The target is 3-hydroxybutyryl-CoA dehydratase from Pseudomonadota.

Target sequence: MDGSGRHYDEVRLGDAFRRSLTVTDTHLVVGAGLIGDFNPHHVDDAYAAGTRFGTRVLHGVMTSAIMGGAVGMIFHGTAVAYLEHATRFVAPVRAGDTLTTTWTVVGRTDKPKHGGGIVAMRATAVNQRGETVAEGDGKMLVRASAAWIAAHARGGGAPAKRTPRKKPPARRK

Starting nanobody, numbered sequentially along the chain: QVQLVESGGGLVQVGGSLRLSCVVSGSDFSSALIGWYRQAPGKRREMVADIDRGGSPLYAGSVKGRFTISRDNAKKTSYLQMNNVKPEDTGVYYCRLLVRKWYWGQGTQVTVSS

Co-folded model of the target and the binder:
């Protein structure tokens, strides 16, 4: 890796990317101020000591933000727009926990008119003990290499080949 | 229909070795992220190891240096080699697959005895 992020055409289905970050007291304190959530299990040691967690815990949305940062670093300099980010919170996160996020490519959608495509990804965040603390999904519009852009520009007058037909809609409402 | 079948579990003495297998059918195994998870009684399910399509592994700190995850794309099989096992390694071991979505196996019991 030459220090720039991956281009759209440099990722494949099943590619996995990992990043570790140690959560500190600063993340808890700054997180509370940043998002305006001062519930006592995040900010009050005496209160938190009496909870089932036994200590202050990080806001779930801060775990989500850490996972989003890991995606951004995969596409450093090639990210055009982060389109979707979803997180399911599975276990608490405490100061001192090291979270390893693994983002795995689960889909690609060509967008030649945008000079690249959409990379769909799924993630786990796992602490230093192997416990899953969160799972997630993300979609990023990513710039392709100049060669890929040039190759797809030559076909610019023709309709794009359609993706495979969607499965039949589920019966709802 | 994607199916994941774990095998190779059983009783193993402390310090011993055991090899688990996960055979996958009905999916694009070669593009998958393959993982091994375990669950001890009364504990949450935890990641043990995973391995991406390029063969790059990740291990939980508690097993690093003792366990080795591998994959054989021709046989659509992942292996977990468990060496120098400890009592805390006791639990049900699950194979997990990600291609477009997550799939789980039914699990295989590993019991470490003194």
């Amino acid at each position: 890796m030459d220090g720039s992020g991956r281009h759209y055409d440099e990722v494949r289905l099943g590619d996995a990317f990992r990043r570790s970050l140690t959560v500190t007291d600063t993340h808890l304190v700054v997180g509370a101020g940043l998002i305006g959530d001062f519930n006592p299990h995040h900010v009050d040691d005496a209160y938190a000591a009496g909870t089932r967690f036994g200590t202050r815990v990080l806001h779930g949305v801060m775990t989500s933000a850490i996972m989003g940062g890991a995606v951004g670093m995969i596409f450093h300099g090639t990210a055009v727009a982060y389109l979707e980010h979803a997180t399911r919170f599975v276990a608490p996160v405490r100061a001192g926990d090291t979270l390893t996020t693994t983002w795995t490519v689960v889909g690609r959608t060509d967008k030649p008119k945008h000079g690249g495509g959409i990379v769909a990804m799924r993630a786990t965040a796992v602490n230093q003990r192997g416990e899953t603390v969160a799972e997630g999904d993300g979609k990023m519009l990513v710039r392709a290499s100049a060669a890929w852009i040039a190759a797809h520009a030559r076909g610019g007058g023709a309709p794009a080949k359609r993706t495979p037909r969607k499965k039949p809609p589920a019966r709802r409402k | 229909q994607v199916q994941l079948v774990e095998s190779g579990g059983g009783l193993v003495q402390v310090g011993g070795s055991l090899r688990l297998s996960c055979v996958v059918s009905g999916s694009d195994f070669s593009s998958a992220l393959i993982g091994w998870y375990r669950q001890a009684p009364g504990k949450r399910r935890e990641m043990v190891a995973d391995i991406d399509r390029g063969g790059s592994p990740l291990y939980a700190g508690s097993v690093k240096g003792r366990f080795t995850i591998s994959r054989d794309n021709a046989k659509k099989t992942s292996y977990l080699q468990m060496n120098n096992v400890k009592p805390e390694d006791t639990g049900v071991y699950y194979c997990r697959l990600l291609v477009r979505k997550w799939y789980w196996g039914q699990g295989t019991q590993v019991t470490v005895s003194s």

Nothing here is measured: all structures and outcomes are computed predictions.

## Step 1: L33I and S56G

As a result of L33I and S56G, much predicted affinity is lost against the reference, the best design so far (initially the starting nanobody). In CDR1, L33 grazes target A16, T102 and T104; in CDR2, the S56 backbone hydrogen-bonds to target R18. The variant has no reliable pose, so neither replacement can be singled out.

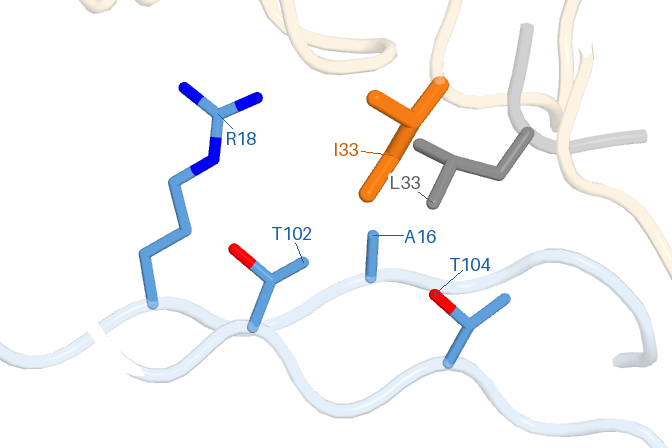
L33I near target A16, R18, T102 and T104, with the old side chain gray, the new one orange and target residues blue. These views use one predicted model apiece and draw its polar contacts as dashes; the discussion ignores those that don't recur across predictions.

## Step 2: S31V and R100G

What is modeled here is S31V with R100G, and the pair appears to enhance binding, becoming the reference. CDR1 position 31 still rests against target L13, and CDR3 position 100 keeps its backbone hydrogen bond to target R122. Valine may suit the nonpolar leucine better than serine does, but the contacts leave the gain unexplained.

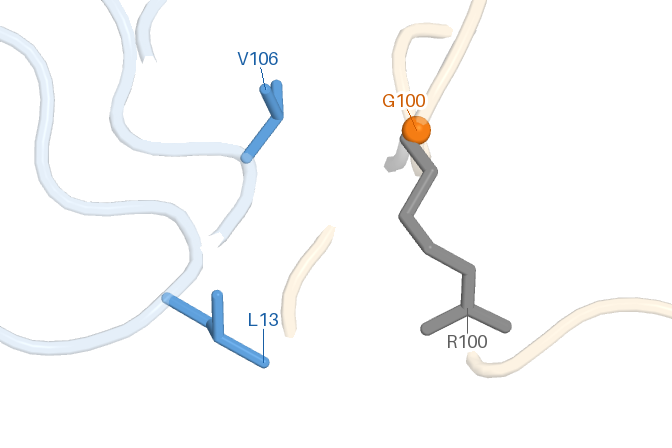
R100G with target L13 and V106.

## Step 3: L33Q and D50Q

Given L33Q and D50Q, predicted binding drops. Binder Q33 and Q50 hydrogen-bond to target T104 and T102 respectively, and the binder's P57 backbone bonds to target R18. However, CDR2 loses the salt bridge from D50 to that arginine, and neutral bonds may not make up for the charge pair.

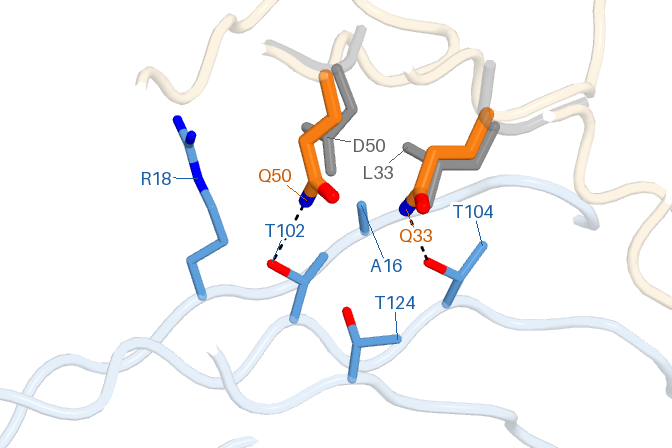
L33Q and D50Q among target A16, R18, T102, T104 and T124.

## Step 4: D52N and G100K

The variant with D52N and G100K may well bind far less tightly than the reference. In CDR2, D52 lies against target A16, while the G100 backbone in CDR3 bonds to target R122. Both replacements make the binder more positive near an arginine-rich surface, a possible reason why no dependable pose emerges.

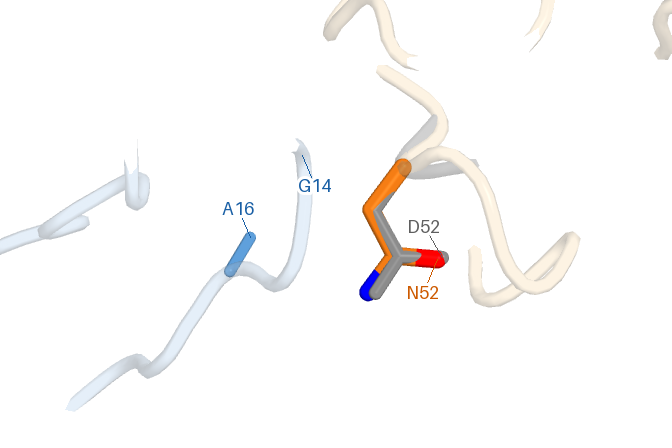
D52N, laid onto the earlier design's pose, near target G14 and A16.

## Step 5: R96N and G100R

With R96N and G100R in place, the binder roughly matches the reference in predicted binding and is not adopted. CDR3 loses the salt bridge from R96 to target E135, while the restored R100 keeps the backbone bond to target R122. The bridge seems dispensable here, unless the replacements offset each other.

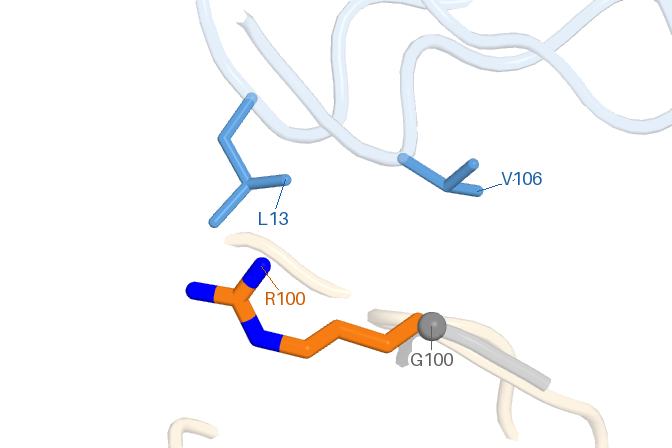
G100R with target L13 and V106.

## Step 6: V31I and L58N

For V31I with L58N, predicted binding deteriorates sharply, leaving no trustworthy pose. Binder V31 meets target L13, and L58 in CDR2 covers target R18 and T100. Polar asparagine may cover that patch poorly, though the bulkier I31 could also contribute.

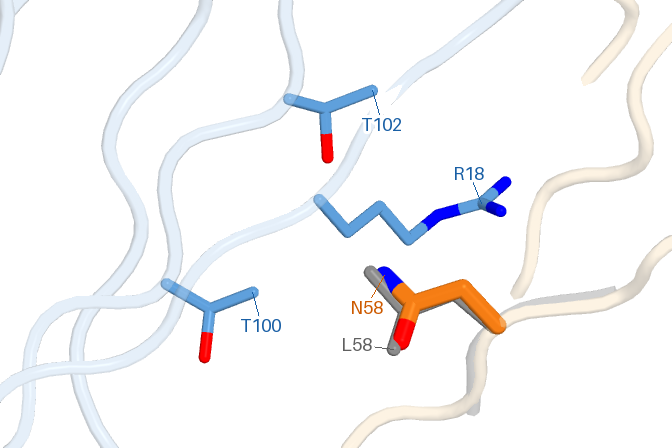
L58N near target R18, T100 and T102.

## Step 7: P57A and L58F

As a result of P57A and L58F, considerable predicted affinity is gained, and this design becomes the reference. Binder A57, like proline, only brushes target R18, while F58 keeps leucine's contacts with target R18 and T100.

Elsewhere in CDR2, D52 gains a hydrogen bond to the target's A16 backbone, and R53 pairs backbones with target G14. Meanwhile D52 nears the like-charged target D15, and framework R44 loses its bond to the target's V90 backbone. An aromatic ring can lie favorably against arginine, and removing proline may let the loop settle; either could explain the gain.

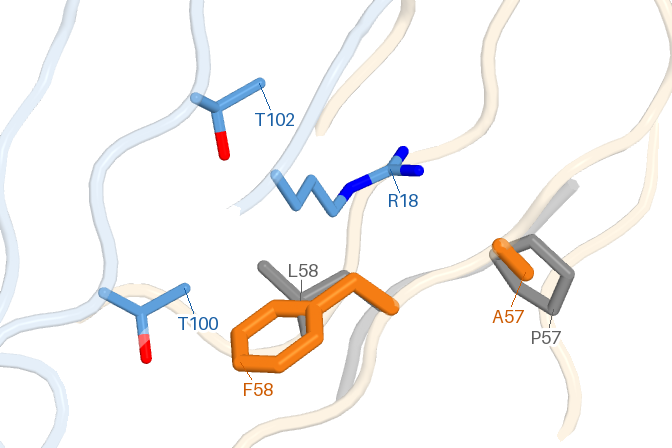
L58F and P57A beside target R18, T100 and T102.

## Step 8: F58L and L98I

The modeled combination of F58L and L98I appears to impair binding severely. Binder position 58 loses target T100, and CDR3 position 98 loses target T104 and V106, keeping only target R122. CDR2 also gives up hydrogen bonds from D52, R53 and S56. New contacts from binder R53 and W102 do not compensate, suggesting that side-chain shape matters as well as hydrophobicity.

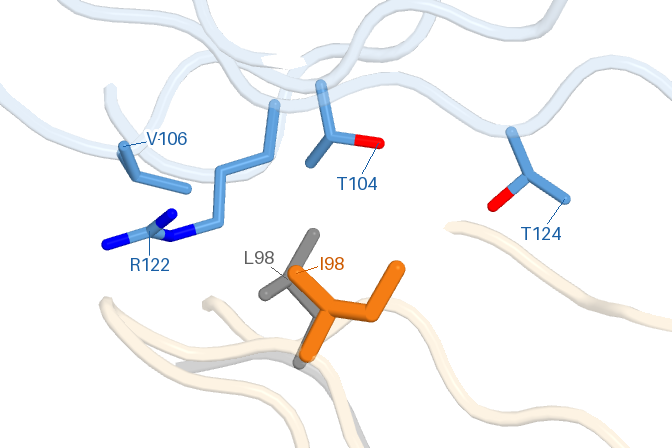
L98I with target T104, V106, R122 and T124.

## Step 9: V31L and L98G

Given V31L and L98G, expected binding falls steeply, and no convincing pose remains. Glycine removes the binder side chain that spans target T104, V106 and R122, plausibly leaving a gap. The longer L31 may also fit differently against target L13.

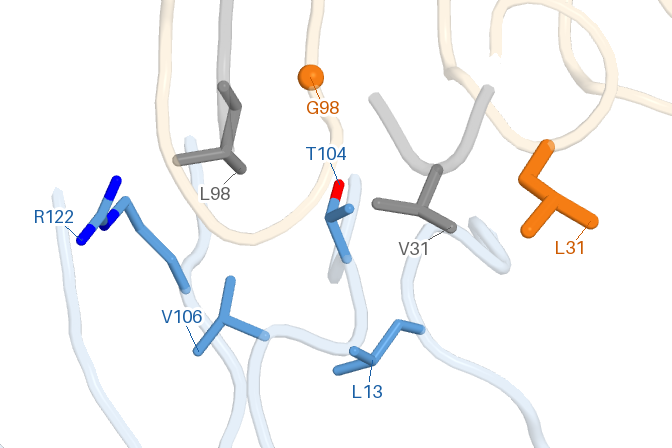
V31L and L98G near target L13, T104, V106 and R122.

## Step 10: V31I and R53F

The variant with V31I and R53F may well bind much more weakly than the reference, and its pose is uncertain. Binder R53 runs along target R12 and G14 and hydrogen-bonds to the target backbone at L13 and G14. A rigid ring without hydrogen-bond donors may suit this edge poorly, although I31 shares the suspicion.

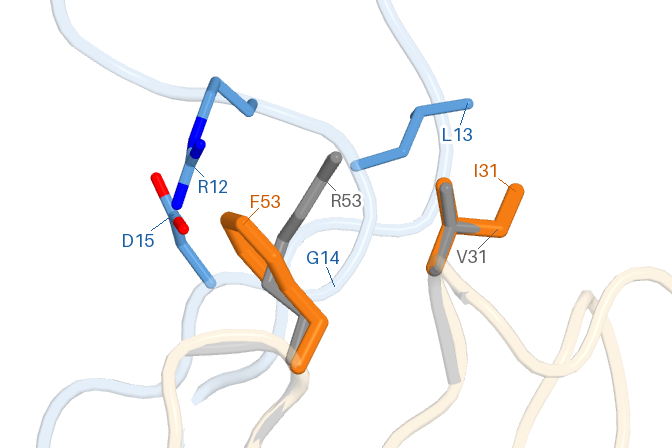
R53F and V31I, laid onto the earlier design's pose, beside target R12, L13, G14 and D15.

## Step 11: V31I and F58Y

With V31I and F58Y in place, the binder is predicted to underperform the reference. Binder I31 still touches target L13, so isoleucine there can support a pose. Binder Y58 keeps phenylalanine's contacts and adds a hydrogen bond to target T100, but R53 in CDR2 loses its backbone pairing with target G14. An extra bond need not improve the whole interface.

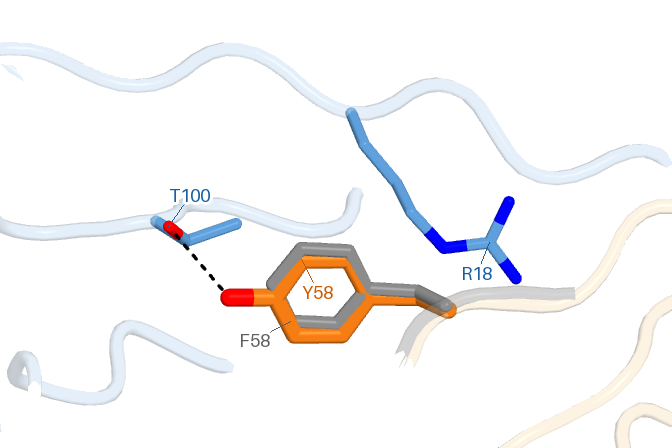
F58Y with target R18 and T100.

## Step 12: A57R and R96Q

For A57R with R96Q, computed binding worsens greatly. Binder Q96 loses the salt bridge to target E135, and R57 brings positive charge near target R18 while scarcely touching it. Binder R53 loses its pairing with target G14, though R44 and W102 on the binder gain contacts. Since step 5 tolerates losing the bridge, R57 may bear some responsibility.

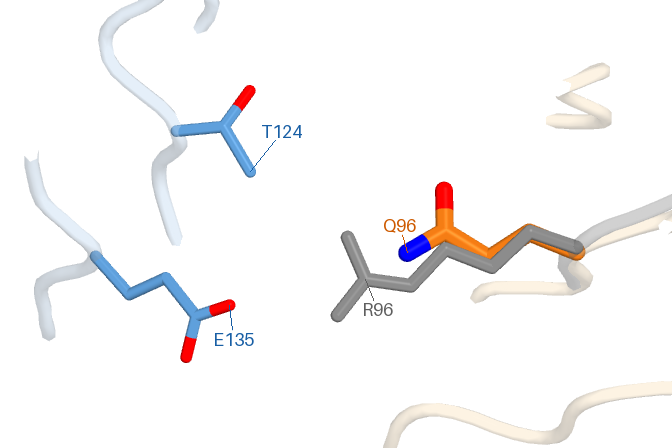
R96Q near target T124 and E135.

## Step 13: D52S and F58Y

As a result of D52S and F58Y, much predicted affinity is lost, along with any reliable pose. Serine removes the charge near target D15 but may not preserve aspartate's bond to the target's A16 backbone. Binder Y58 retains a pose in step 11, which points tentatively to D52S.

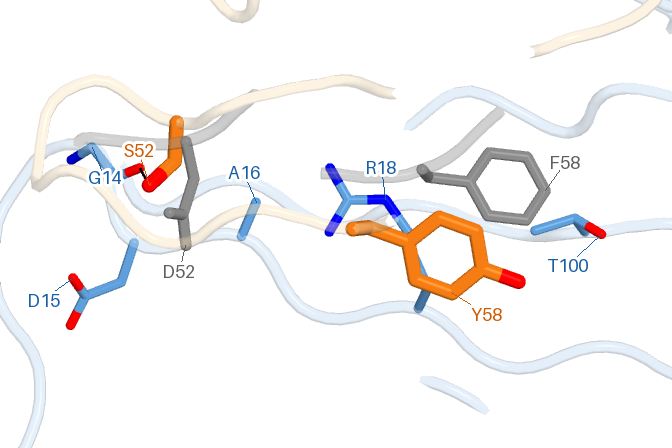
D52S and F58Y with target G14, D15, A16, R18 and T100.

## Step 14: R96T and G100M

Modeled together, R96T and G100M appear to impair binding. Binder T96 makes no lasting target contact, while M100 preserves the backbone bond to target R122. The missing bridge to target E135 may matter, but step 5 cautions against blaming it alone.

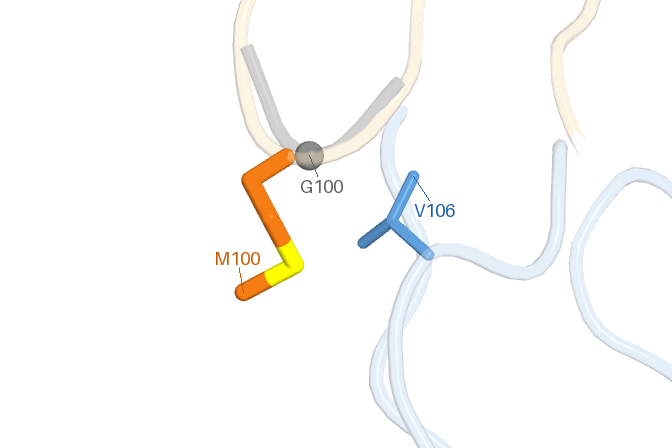
G100M near target V106.

## Step 15: L33W and W102P

Given L33W and W102P, predicted binding plunges, with no credible pose. Binder L33 now sits against target T104, and W102 in CDR3 against target T124. Tryptophan may crowd the first site, while proline removes a broad ring from the second and constrains the backbone.

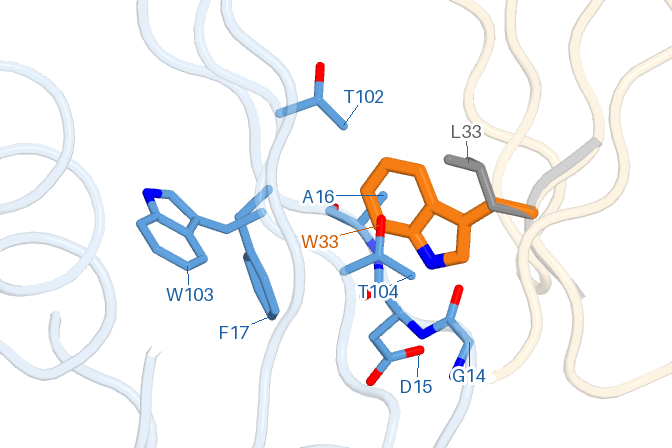
L33W, laid onto the earlier design's pose, near target A16, F17, T102, W103 and T104.

## Step 16: R53K and G100L

The variant with R53K and G100L may well bind far less tightly than the reference. Binder K53 keeps the bond to the target's L13 backbone and gains a salt bridge to target D15, but loses contact with target R12 and backbone pairing with target G14. Binder D52 and S56 each lose a hydrogen bond, while L100 keeps its backbone bond to target R122. The CDR2 network seems to outweigh one new charge pair.

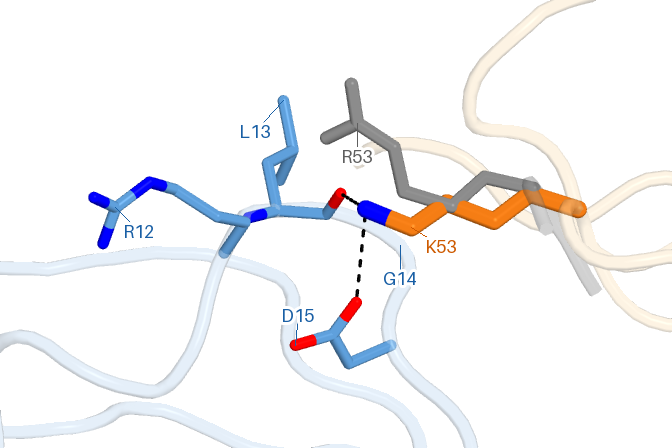
R53K beside target R12, L13, G14 and D15.

## Step 17: I51P and K101R

With I51P and K101R in place, the binder falls far short of the reference in predicted binding and lacks a dependable pose. I51 in CDR2 only skims target R18, as K101 in CDR3 does target R122. Such light contacts explain little, but proline may distort the backbone between binder D50 and D52.

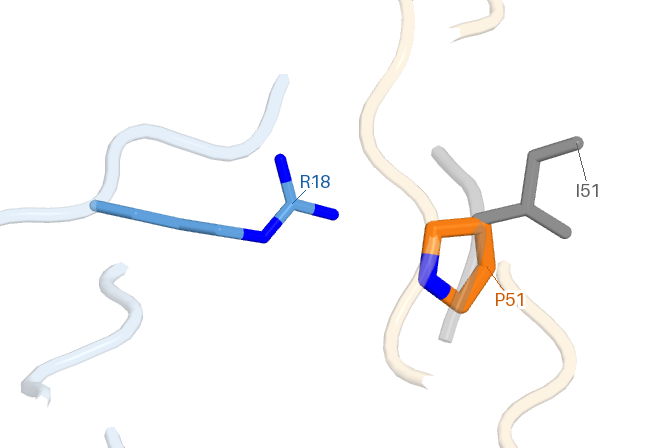
I51P, laid onto the earlier design's pose, near target R18.

## What this target wants

The best design comes from step 7 and carries S31V, P57A, L58F and R100G. It has a confidently modeled interface and is predicted to bind far better than the starting nanobody.

Final sequence: QVQLVESGGGLVQVGGSLRLSCVVSGSDFSVALIGWYRQAPGKRREMVADIDRGGSAFYAGSVKGRFTISRDNAKKTSYLQMNNVKPEDTGVYYCRLLVGKWYWGQGTQVTVSS

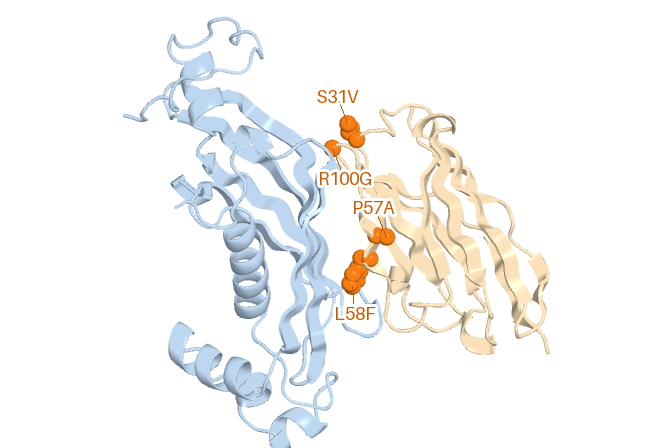
The final complex, with the target pale blue, the binder pale orange and side chains that differ from the start as orange spheres.

The predictions favor a CDR2 that surrounds target R18 with acidic D50, hydrogen-bonding S56 and aromatic F58, alongside small A57. They also favor binder D52 and R53, which bond to the target backbone despite like charges nearby.

Elsewhere, the favored contacts are largely nonpolar: binder V31 on target L13, L33 on target T104, L98 across target T104, V106 and R122, and W102 on target T124. Framework M47, never varied, meets target V126 and G130. Binder position 100 bonds through its backbone, so glycine suffices, while the value of R96's bridge to target E135 is less certain.

Because replacements come in pairs, individual preferences remain inferences. The predictions argue against shortening or reshaping binder L98, introducing proline at binder position 51 or 102, and trading CDR2's hydrogen-bond network for an isolated new polar contact.